A binder to this site on an HTH MarR-type domain-containing protein from Betaproteobacteria had to reconcile two kinds of chemistry. Aromatic and aliphatic side chains lay among amides and an acid, across helices, strands and loops. Covering nonpolar surface is generally favorable, but polar groups stripped of water need new partners.

The target sequence: MDKTQTPFVSAYLRFLQLTKVVQALPDGQEMDANEQALLESVVLRWYENQPMTVREAISLAALGSPATLHKRITRLREKDMLSTLNLEGDRRAKFLIPTQRTLDFFQHLGQSMQQANTNQPA

The starting binder, a 116-residue nanobody: QLQLVESGGGLVQAGGSMRLSCAASGSISVFGMGWHRQAPGKQRELVAAIVLDRIYYDDSVKGRFTISRDNTKNTVYLQMNSLKVEDTAVYYCARALGVNALPEYWGQGTQVTVSS

In silico complex, binder last:
């Protein structure tokens, strides 16, 4: 019944197809879906001018246990997708910020969103 | 470690325009970059800031000042139009985590003097 009205369903599914092809990082490294979900949460807070601390990030219970999230943050840092920054006078709080590689990766995702939303073939 | 160097300041008549530049010795793309100013006898105040595509302006400069950046040159700009005598200050480039965060690095400042 709903299958005859799918223009936004189709756009979203095309985006998912494009992101599966593009999940490889520009230099050939791979980032899994769980790592991308955590990355997106962290970067959104940074974008909103409320950067997340490591302590806050491992508390994102919807994304996993603290031990799992800590390992995931470590892997994202090893892939140069996140870095940490301490503020002067508070060396115990480590803030997570994106790297340029993350901005490049999100640029590519944004291009995929534009492509999936267009009615014109490439 | 990070160096920020301002340039482009000087003397300008009221109603005139001036462009400030801030060259960074390292990448700025993931940080909040801003311009602050300190008028004689006043505290330093945020004038404009940029992070990614989000821009902030103090109400006193909205419509007259434009902040921009060139990440390939690690440079931030402040285009100042319709200058007023009250814009006279030392202008500092700064890097922070975001628009409202306290800056971690400052330049040495450049003097802007607006004559009537």
């Amino acid at each position: 019944m709903d299958k005859t009205q799918t223009p936004f369903v189709s756009a979203y599914l095309r985006f998912l197809q494009l992101t599966k092809v593009v999940q490889a990082l520009p230099d050939g490294q791979e980032m899994d879906a769980n790592e991308q979900a955590l990355l997106e949460s962290v970067v959104l807070r940074w974008y909103e001018n409320q950067p997340m601390t490591v302590r806050e990030a491992i508390s994102l219970a919807a994304l996993g246990s603290p031990a799992t999230l800590h390992k995931r943050i470590t892997r994202l840092r090893e892939k140069d997708m996140l870095s940490t920054l301490n503020l002067e006078g508070d060396r115990r709080a480590k803030f997570l910020i994106p790297t340029q590689r993350t901005l490049d990766f999100f640029q590519h995702l944004g291009q995929s969103m534009q492509q999936a939303n267009t009615n014109q073939p490439a | 470690q990070l160096q920020l160097v301002e340039s482009g300041g000087g003397l300008v008549q009221a109603g005139g325009s001036m462009r400030l530049s801030c060259a960074a010795s390292g990448s700025i793309s993931v940080f909040g970059m801003g311009w602050h100013r300190q008028a004689p006898g006043k505290q330093r105040e945020l004038v404009a800031a940029i992070v990614l595509d989000r821009i902030y302006y103090d109400d006193s400069v909205k419509g007259r000042f434009t902040i921009s950046r060139d990440n390939t040159k690690n440079t931030v700009y402040l285009q100042m139009n319709s200058l007023k005598v009250e814009d006279t200050a030392v202008y500092y480039c700064a890097r922070a985590l975001g628009v409202n965060a306290l800056p971690e690095y400052w330049g040495q400042g450049t003097q802007v003097t607006v004559s009537s």

All structures and outcomes here were computed, and remain plausible predictions untested by experiment. Numbering runs sequentially along each chain and follows no antibody scheme. Each variant was compared with the parent, meaning the best design so far.

## Position 98

The first variant carried aspartate in place of Gly98, in the binder's third binding loop, CDR3. The starting design had no reliable placement on the target, so the glycine's contacts were unknown. Predicted affinity fell. The variant could not be placed either, leaving no contacts to explain the loss.

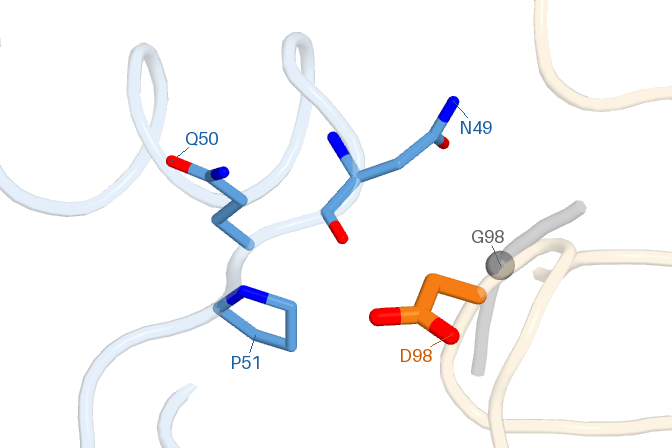
Aspartate (orange) in place of Gly98 (gray), with target Asn49, Gln50 and Pro51 in blue. Only one of the repeated predictions is pictured each time, with dashes for its possible hydrogen bonds; the description keeps to bonds found in a majority of the models.

## Positions 29 and 31

CDR1 received glutamate in place of Ser29 and tryptophan in place of Phe31, neither of which had assignable partners. Predicted affinity held about level, and the parent stayed. Trp31 hydrogen-bonded to and rested against target Gln100, while Glu29 grazed target Gln107, to no evident benefit.

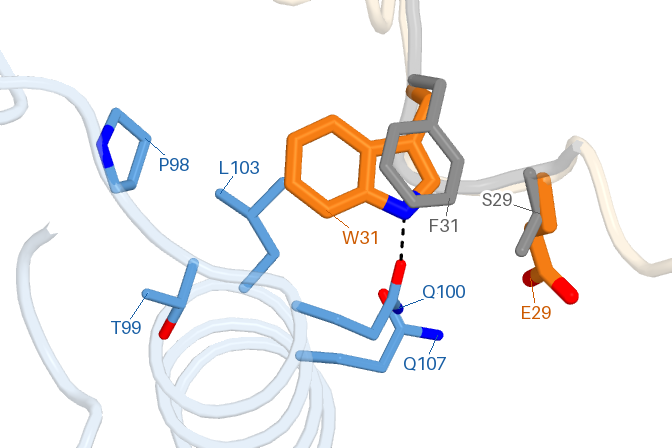
Glu29 and Trp31, with the old binder overlaid on the new pose, near target Gln100, Leu103 and Gln107.

## Positions 56 and 97

Alanine in place of Tyr56 in CDR2 accompanied isoleucine in place of Leu97 in CDR3, again without known contacts. The pair left predicted affinity essentially unchanged and was not kept. The binding geometry remained uncertain.

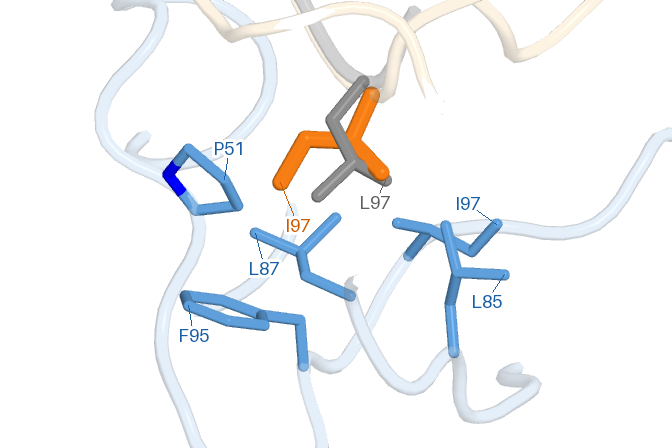
Isoleucine in place of binder Leu97, with target Pro51, Leu85, Leu87, Phe95 and Ile97.

## Positions 54 and 98

The unplaced parent next took tryptophan in place of Arg54 in CDR2 and serine in place of Gly98. A fall in predicted affinity followed. With no dependable structure, the loss could not be traced to either substitution.

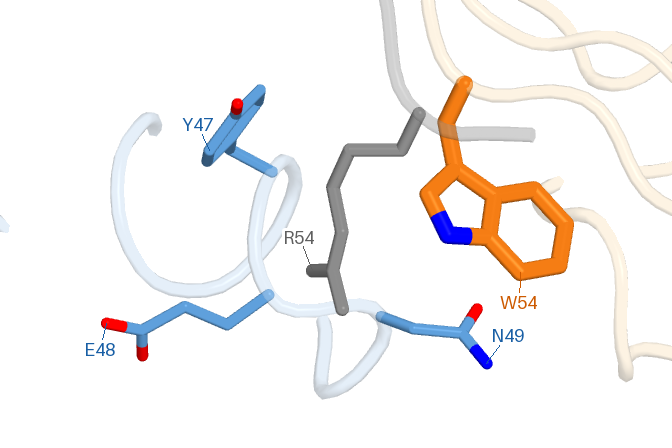
Tryptophan in place of Arg54, with target Tyr47, Glu48 and Asn49.

## Positions 52 and 99

Two aliphatic residues with undefined contacts became aromatic: tryptophan in place of Leu52 in CDR2 and tyrosine in place of Val99 in CDR3. Predicted affinity scarcely moved. The larger rings did not settle the binder on the target and were dropped.

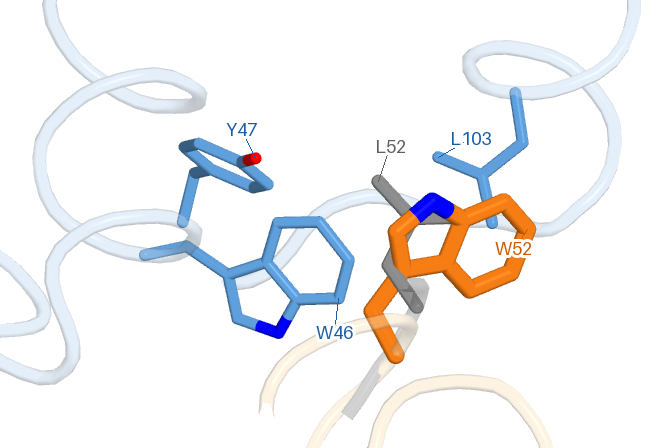
Tryptophan in place of Leu52, with target Trp46, Tyr47 and Leu103.

## Position 99

Serine in place of Val99, whose partners were still unknown, made this binder position small and polar. There was no appreciable change in predicted affinity. Placement stayed unresolved, and the starting design remained the parent.

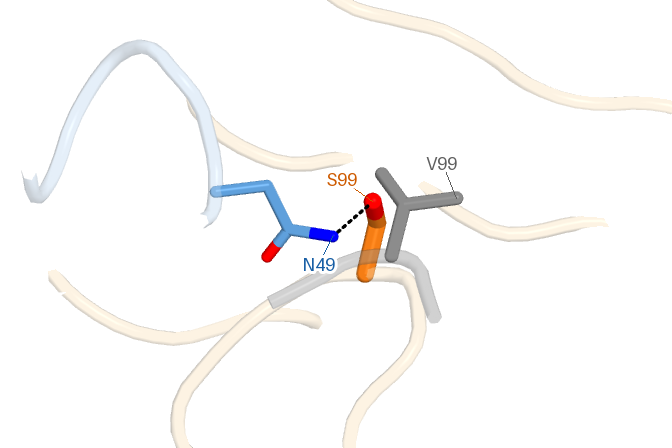
Serine in place of Val99, with target Asn49.

## Position 104

Isoleucine in place of Glu104 removed a CDR3 charge that had no established partner. Predicted affinity rose, and this variant became the parent. The binder now had a defined pose, with Ile104 against target Leu85. A hydrocarbon side chain probably suited that nonpolar strand surface better than a carboxylate, which is costly to dehydrate.

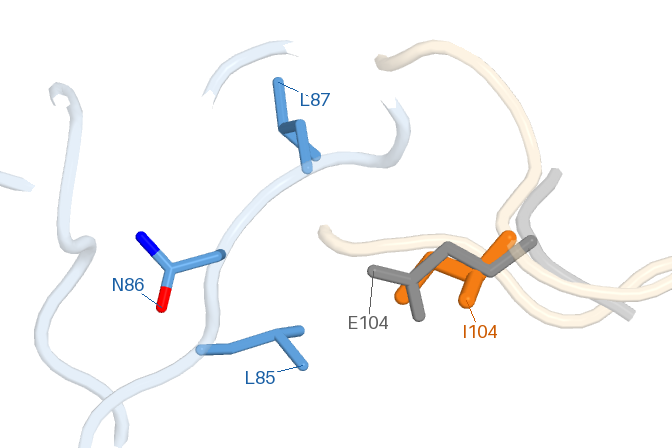
Isoleucine in place of Glu104, with target Leu85, Asn86 and Leu87.

## Positions 97 and 103

This variant combined isoleucine in place of Leu97 with isoleucine in place of Pro103. The leucine had lain against target Leu85, Leu87 and Phe95, whereas the proline had no steady contact. The pair raised predicted affinity and was carried forward.

Binder Ile97 met target Pro51, Leu85, Phe95 and Ile97, while Ile103 only brushed target Leu87. Binder Asn100 and the Ala101 backbone gained hydrogen bonds to target Asn49, and Leu52 reached target Leu103, although Asp53 and Arg54 lost packing against target Tyr47 and Glu48, respectively. CDR3 seemed better seated, but neither substitution could be credited alone.

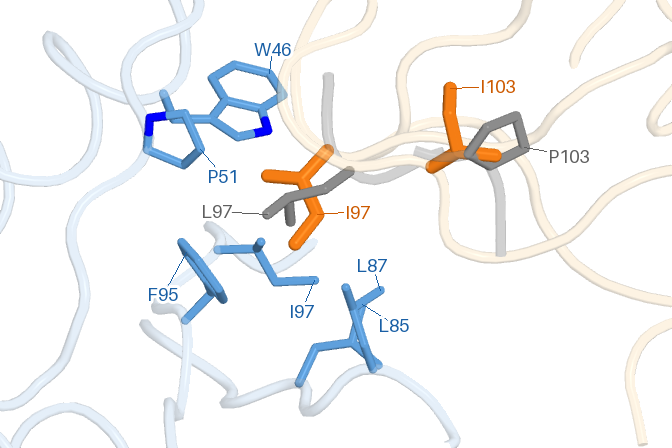
Isoleucines in place of binder Leu97 and Pro103, with target Pro51, Leu85, Leu87, Phe95 and Ile97.

## Positions 51 and 54

CDR2 received glutamate in place of Val51 and threonine in place of Arg54. The valine had touched target Trp46, and the arginine had lain along target Tyr47, hydrogen-bonding to its backbone. Predicted affinity fell sharply, and no reliable pose remained. A charge beside the indole ring, the loss of the arginine's contacts, or both may have been responsible.

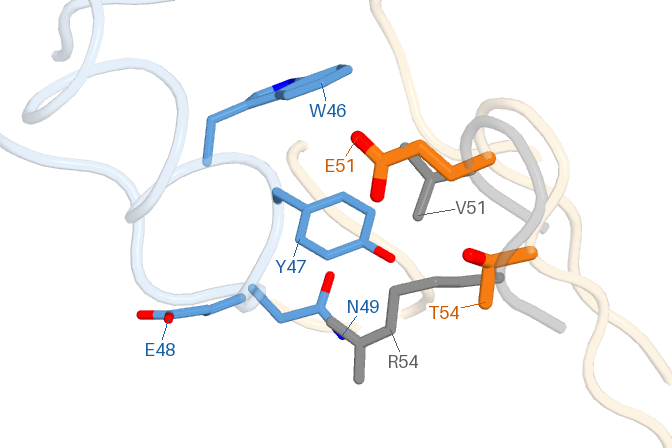
Glutamate and threonine in place of Val51 and Arg54, with target Trp46, Tyr47, Glu48 and Asn49.

## Position 51

Leucine in place of Val51 added one carbon to a binder side chain resting on target Trp46. Predicted affinity rose sharply, making this the new parent. Leu51 kept the same partner, and binder Asp53 regained packing against target Tyr47. Leu52 and Ile104 lost theirs against target Leu103 and Leu85, respectively. The longer side chain may have fitted the indole better, though the contacts alone did not explain so large a gain.

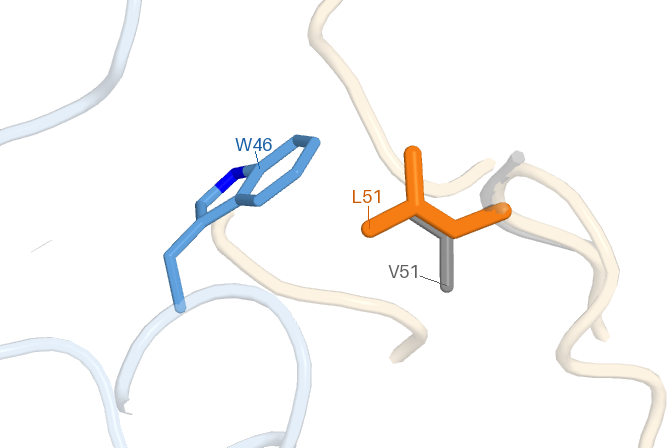
Leucine in place of Val51, with target Trp46.

## Position 98

Valine in place of Gly98 put a branched side chain where the binder had only skimmed target Trp46 and Asn49. Predicted affinity fell. Val98 packed against both and against target Pro51, and neighboring residues gained contacts. However, backbone hydrogen bonds were lost from binder Val30 to target Trp46, and from binder Asn100 and Ala101 to target Asn49. The added packing apparently did not repay that loss.

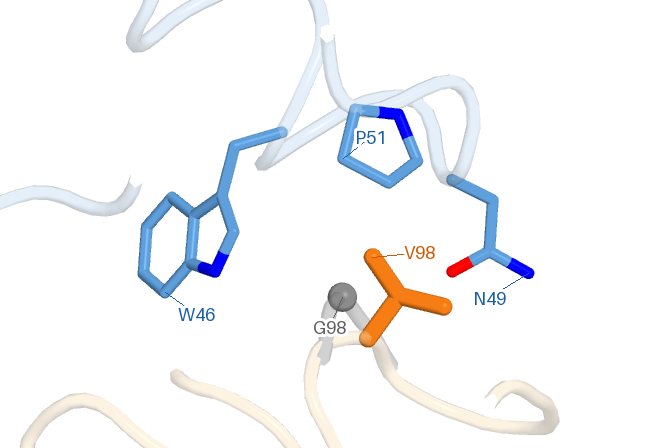
Valine in place of Gly98, with target Trp46, Asn49 and Pro51.

## Position 97

The next substitution was aspartate in place of binder Ile97, which had nestled among target Pro51, Leu85, Phe95 and Ile97. The fall in predicted affinity was steep, and the binder could no longer be placed with confidence. This nonpolar patch presumably offered a carboxylate nothing in exchange for its water.

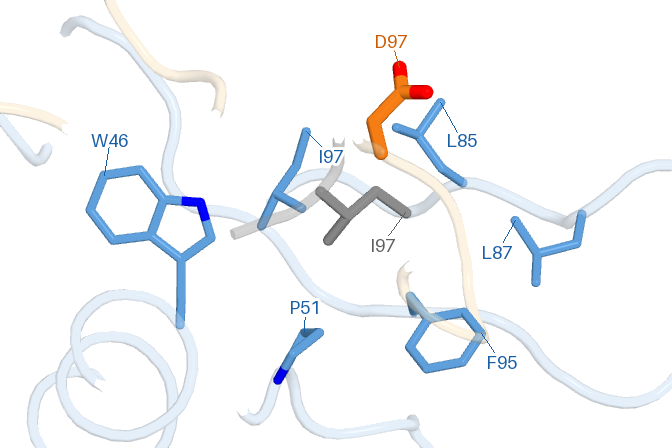
Aspartate in place of binder Ile97, overlaid on the parent's pose, with target Pro51, Leu85, Phe95 and Ile97.

## Positions 98 and 104

Serine in place of Gly98 was paired with threonine in place of Ile104. The glycine had lightly touched target Trp46 and Asn49, and the isoleucine had grazed target Leu85 and Leu87. Predicted affinity stayed about the same, so the parent was retained.

Ser98 hydrogen-bonded to the backbones of target Trp46 and Asn49, packing against both and target Pro51. The backbone of binder Ile97 also bonded to target Trp46, while Thr104 brushed target Leu87. Serine seemed small enough to spare the existing hydrogen bonds, though the two substitutions might have offset each other.

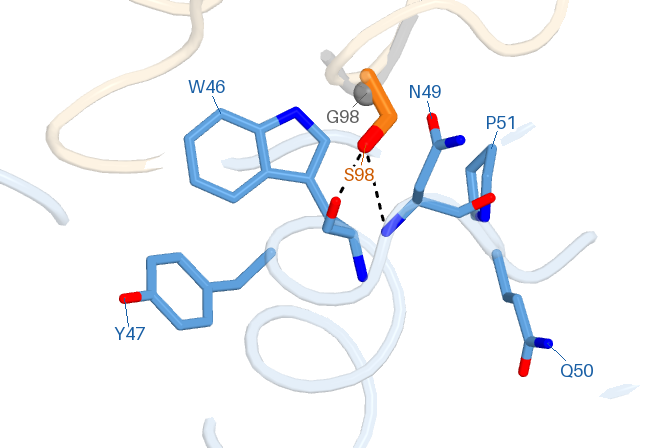
Serine in place of Gly98, with target Trp46, Asn49 and Pro51.

## Positions 98 and 104 again

The same lightly engaged binder positions then took tryptophan in place of Gly98 and valine in place of Ile104. Predicted affinity fell far below the parent's. Trp98 lay against target Asn49 and Pro51, but binder Asn100 and Ala101 lost their hydrogen bonds to that asparagine, and Val104 made no lasting contact. The resemblance to the Val98 variant suggested crowding, although position 104 may have contributed.

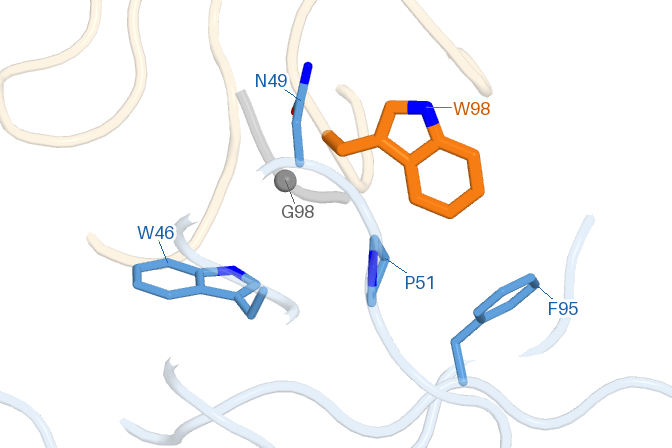
Tryptophan in place of Gly98, with target Trp46, Asn49, Pro51 and Phe95.

## Position 97 again

Methionine in place of binder Ile97 offered an unbranched chain to the isoleucine's partners, target Pro51, Leu85, Phe95 and Ile97. Relative to the parent, predicted affinity fell. Met97 traded target Ile97 for target Leu87 and gained a backbone hydrogen bond to target Trp46, while binder Ala101 lost its packing against target Pro51. Shape probably mattered as well as hydrophobicity, and flexible methionine costs more to immobilize.

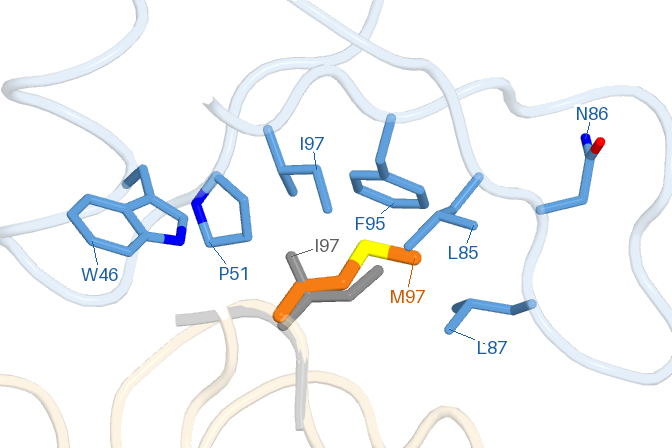
Methionine in place of binder Ile97, with target Trp46, Pro51, Leu85, Leu87, Phe95 and Ile97.

## Positions 31 and 52

Lysine in place of Phe31 came with tryptophan in place of Leu52. The phenylalanine had covered target Leu85 and Ile97, and the leucine target Trp46 and Tyr47. Predicted affinity fell heavily, and the pose became uncertain. A charge on the nonpolar strands or excess bulk against the helix could have been the cause, but the two were not separated.

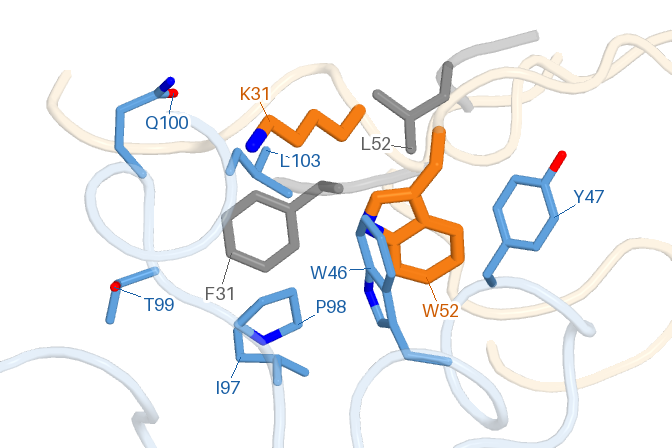
Lys31 and Trp52, overlaid on the parent's pose, with target Trp46, Tyr47, Ile97 and Leu103.

## What the predictions favored

The best design carried leucine in place of Val51 and isoleucine in place of each of Leu97, Pro103 and Glu104. Its interface was confidently modelled, and its predicted affinity stood far above that of the start.

Its sequence: QLQLVESGGGLVQAGGSMRLSCAASGSISVFGMGWHRQAPGKQRELVAAILLDRIYYDDSVKGRFTISRDNTKNTVYLQMNSLKVEDTAVYYCARAIGVNALIIYWGQGTQVTVSS

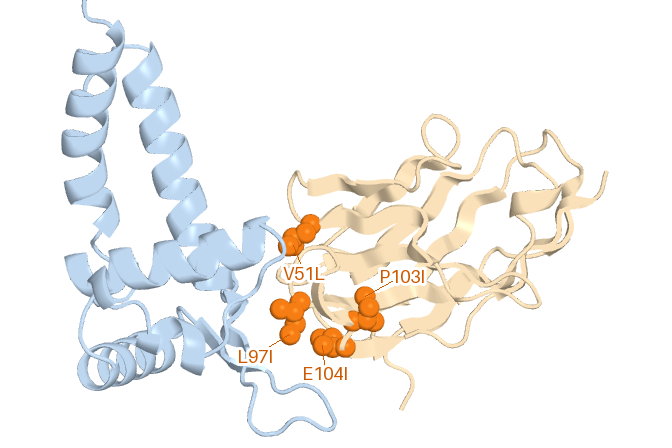
The final complex, with the target pale blue, the binder pale orange and the substituted side chains as orange spheres.

The predictions favored nonpolar side chains of particular shapes on two surfaces. On the helix, binder Leu51 and Leu52 covered target Trp46, with leucine much preferred to valine at 51. On the strands, binder Ile97, Phe31 and Leu102 shared the patch formed by target Leu85, Leu87, Phe95 and Ile97, with isoleucine preferred to methionine at binder position 97. At the rim, position 104 did better with isoleucine than glutamate, despite making little contact in the end.

Hydrogen bonds completed the modelled interface. The binder's backbone from Val99 to Ala101 engaged target Asn49, an arrangement that appeared to need a small residue at 98, glycine or perhaps serine. Binder Asp53 and Arg54 bonded to target Tyr47, Ser29 to target Gln100, and the Val30 backbone to target Trp46.

The predictions disfavored aspartate at binder positions 97 and 98, and bulk at 98 that bought packing at the expense of hydrogen bonds. Charges at 31 and 51 also looked unfavorable, though that evidence came only from paired substitutions.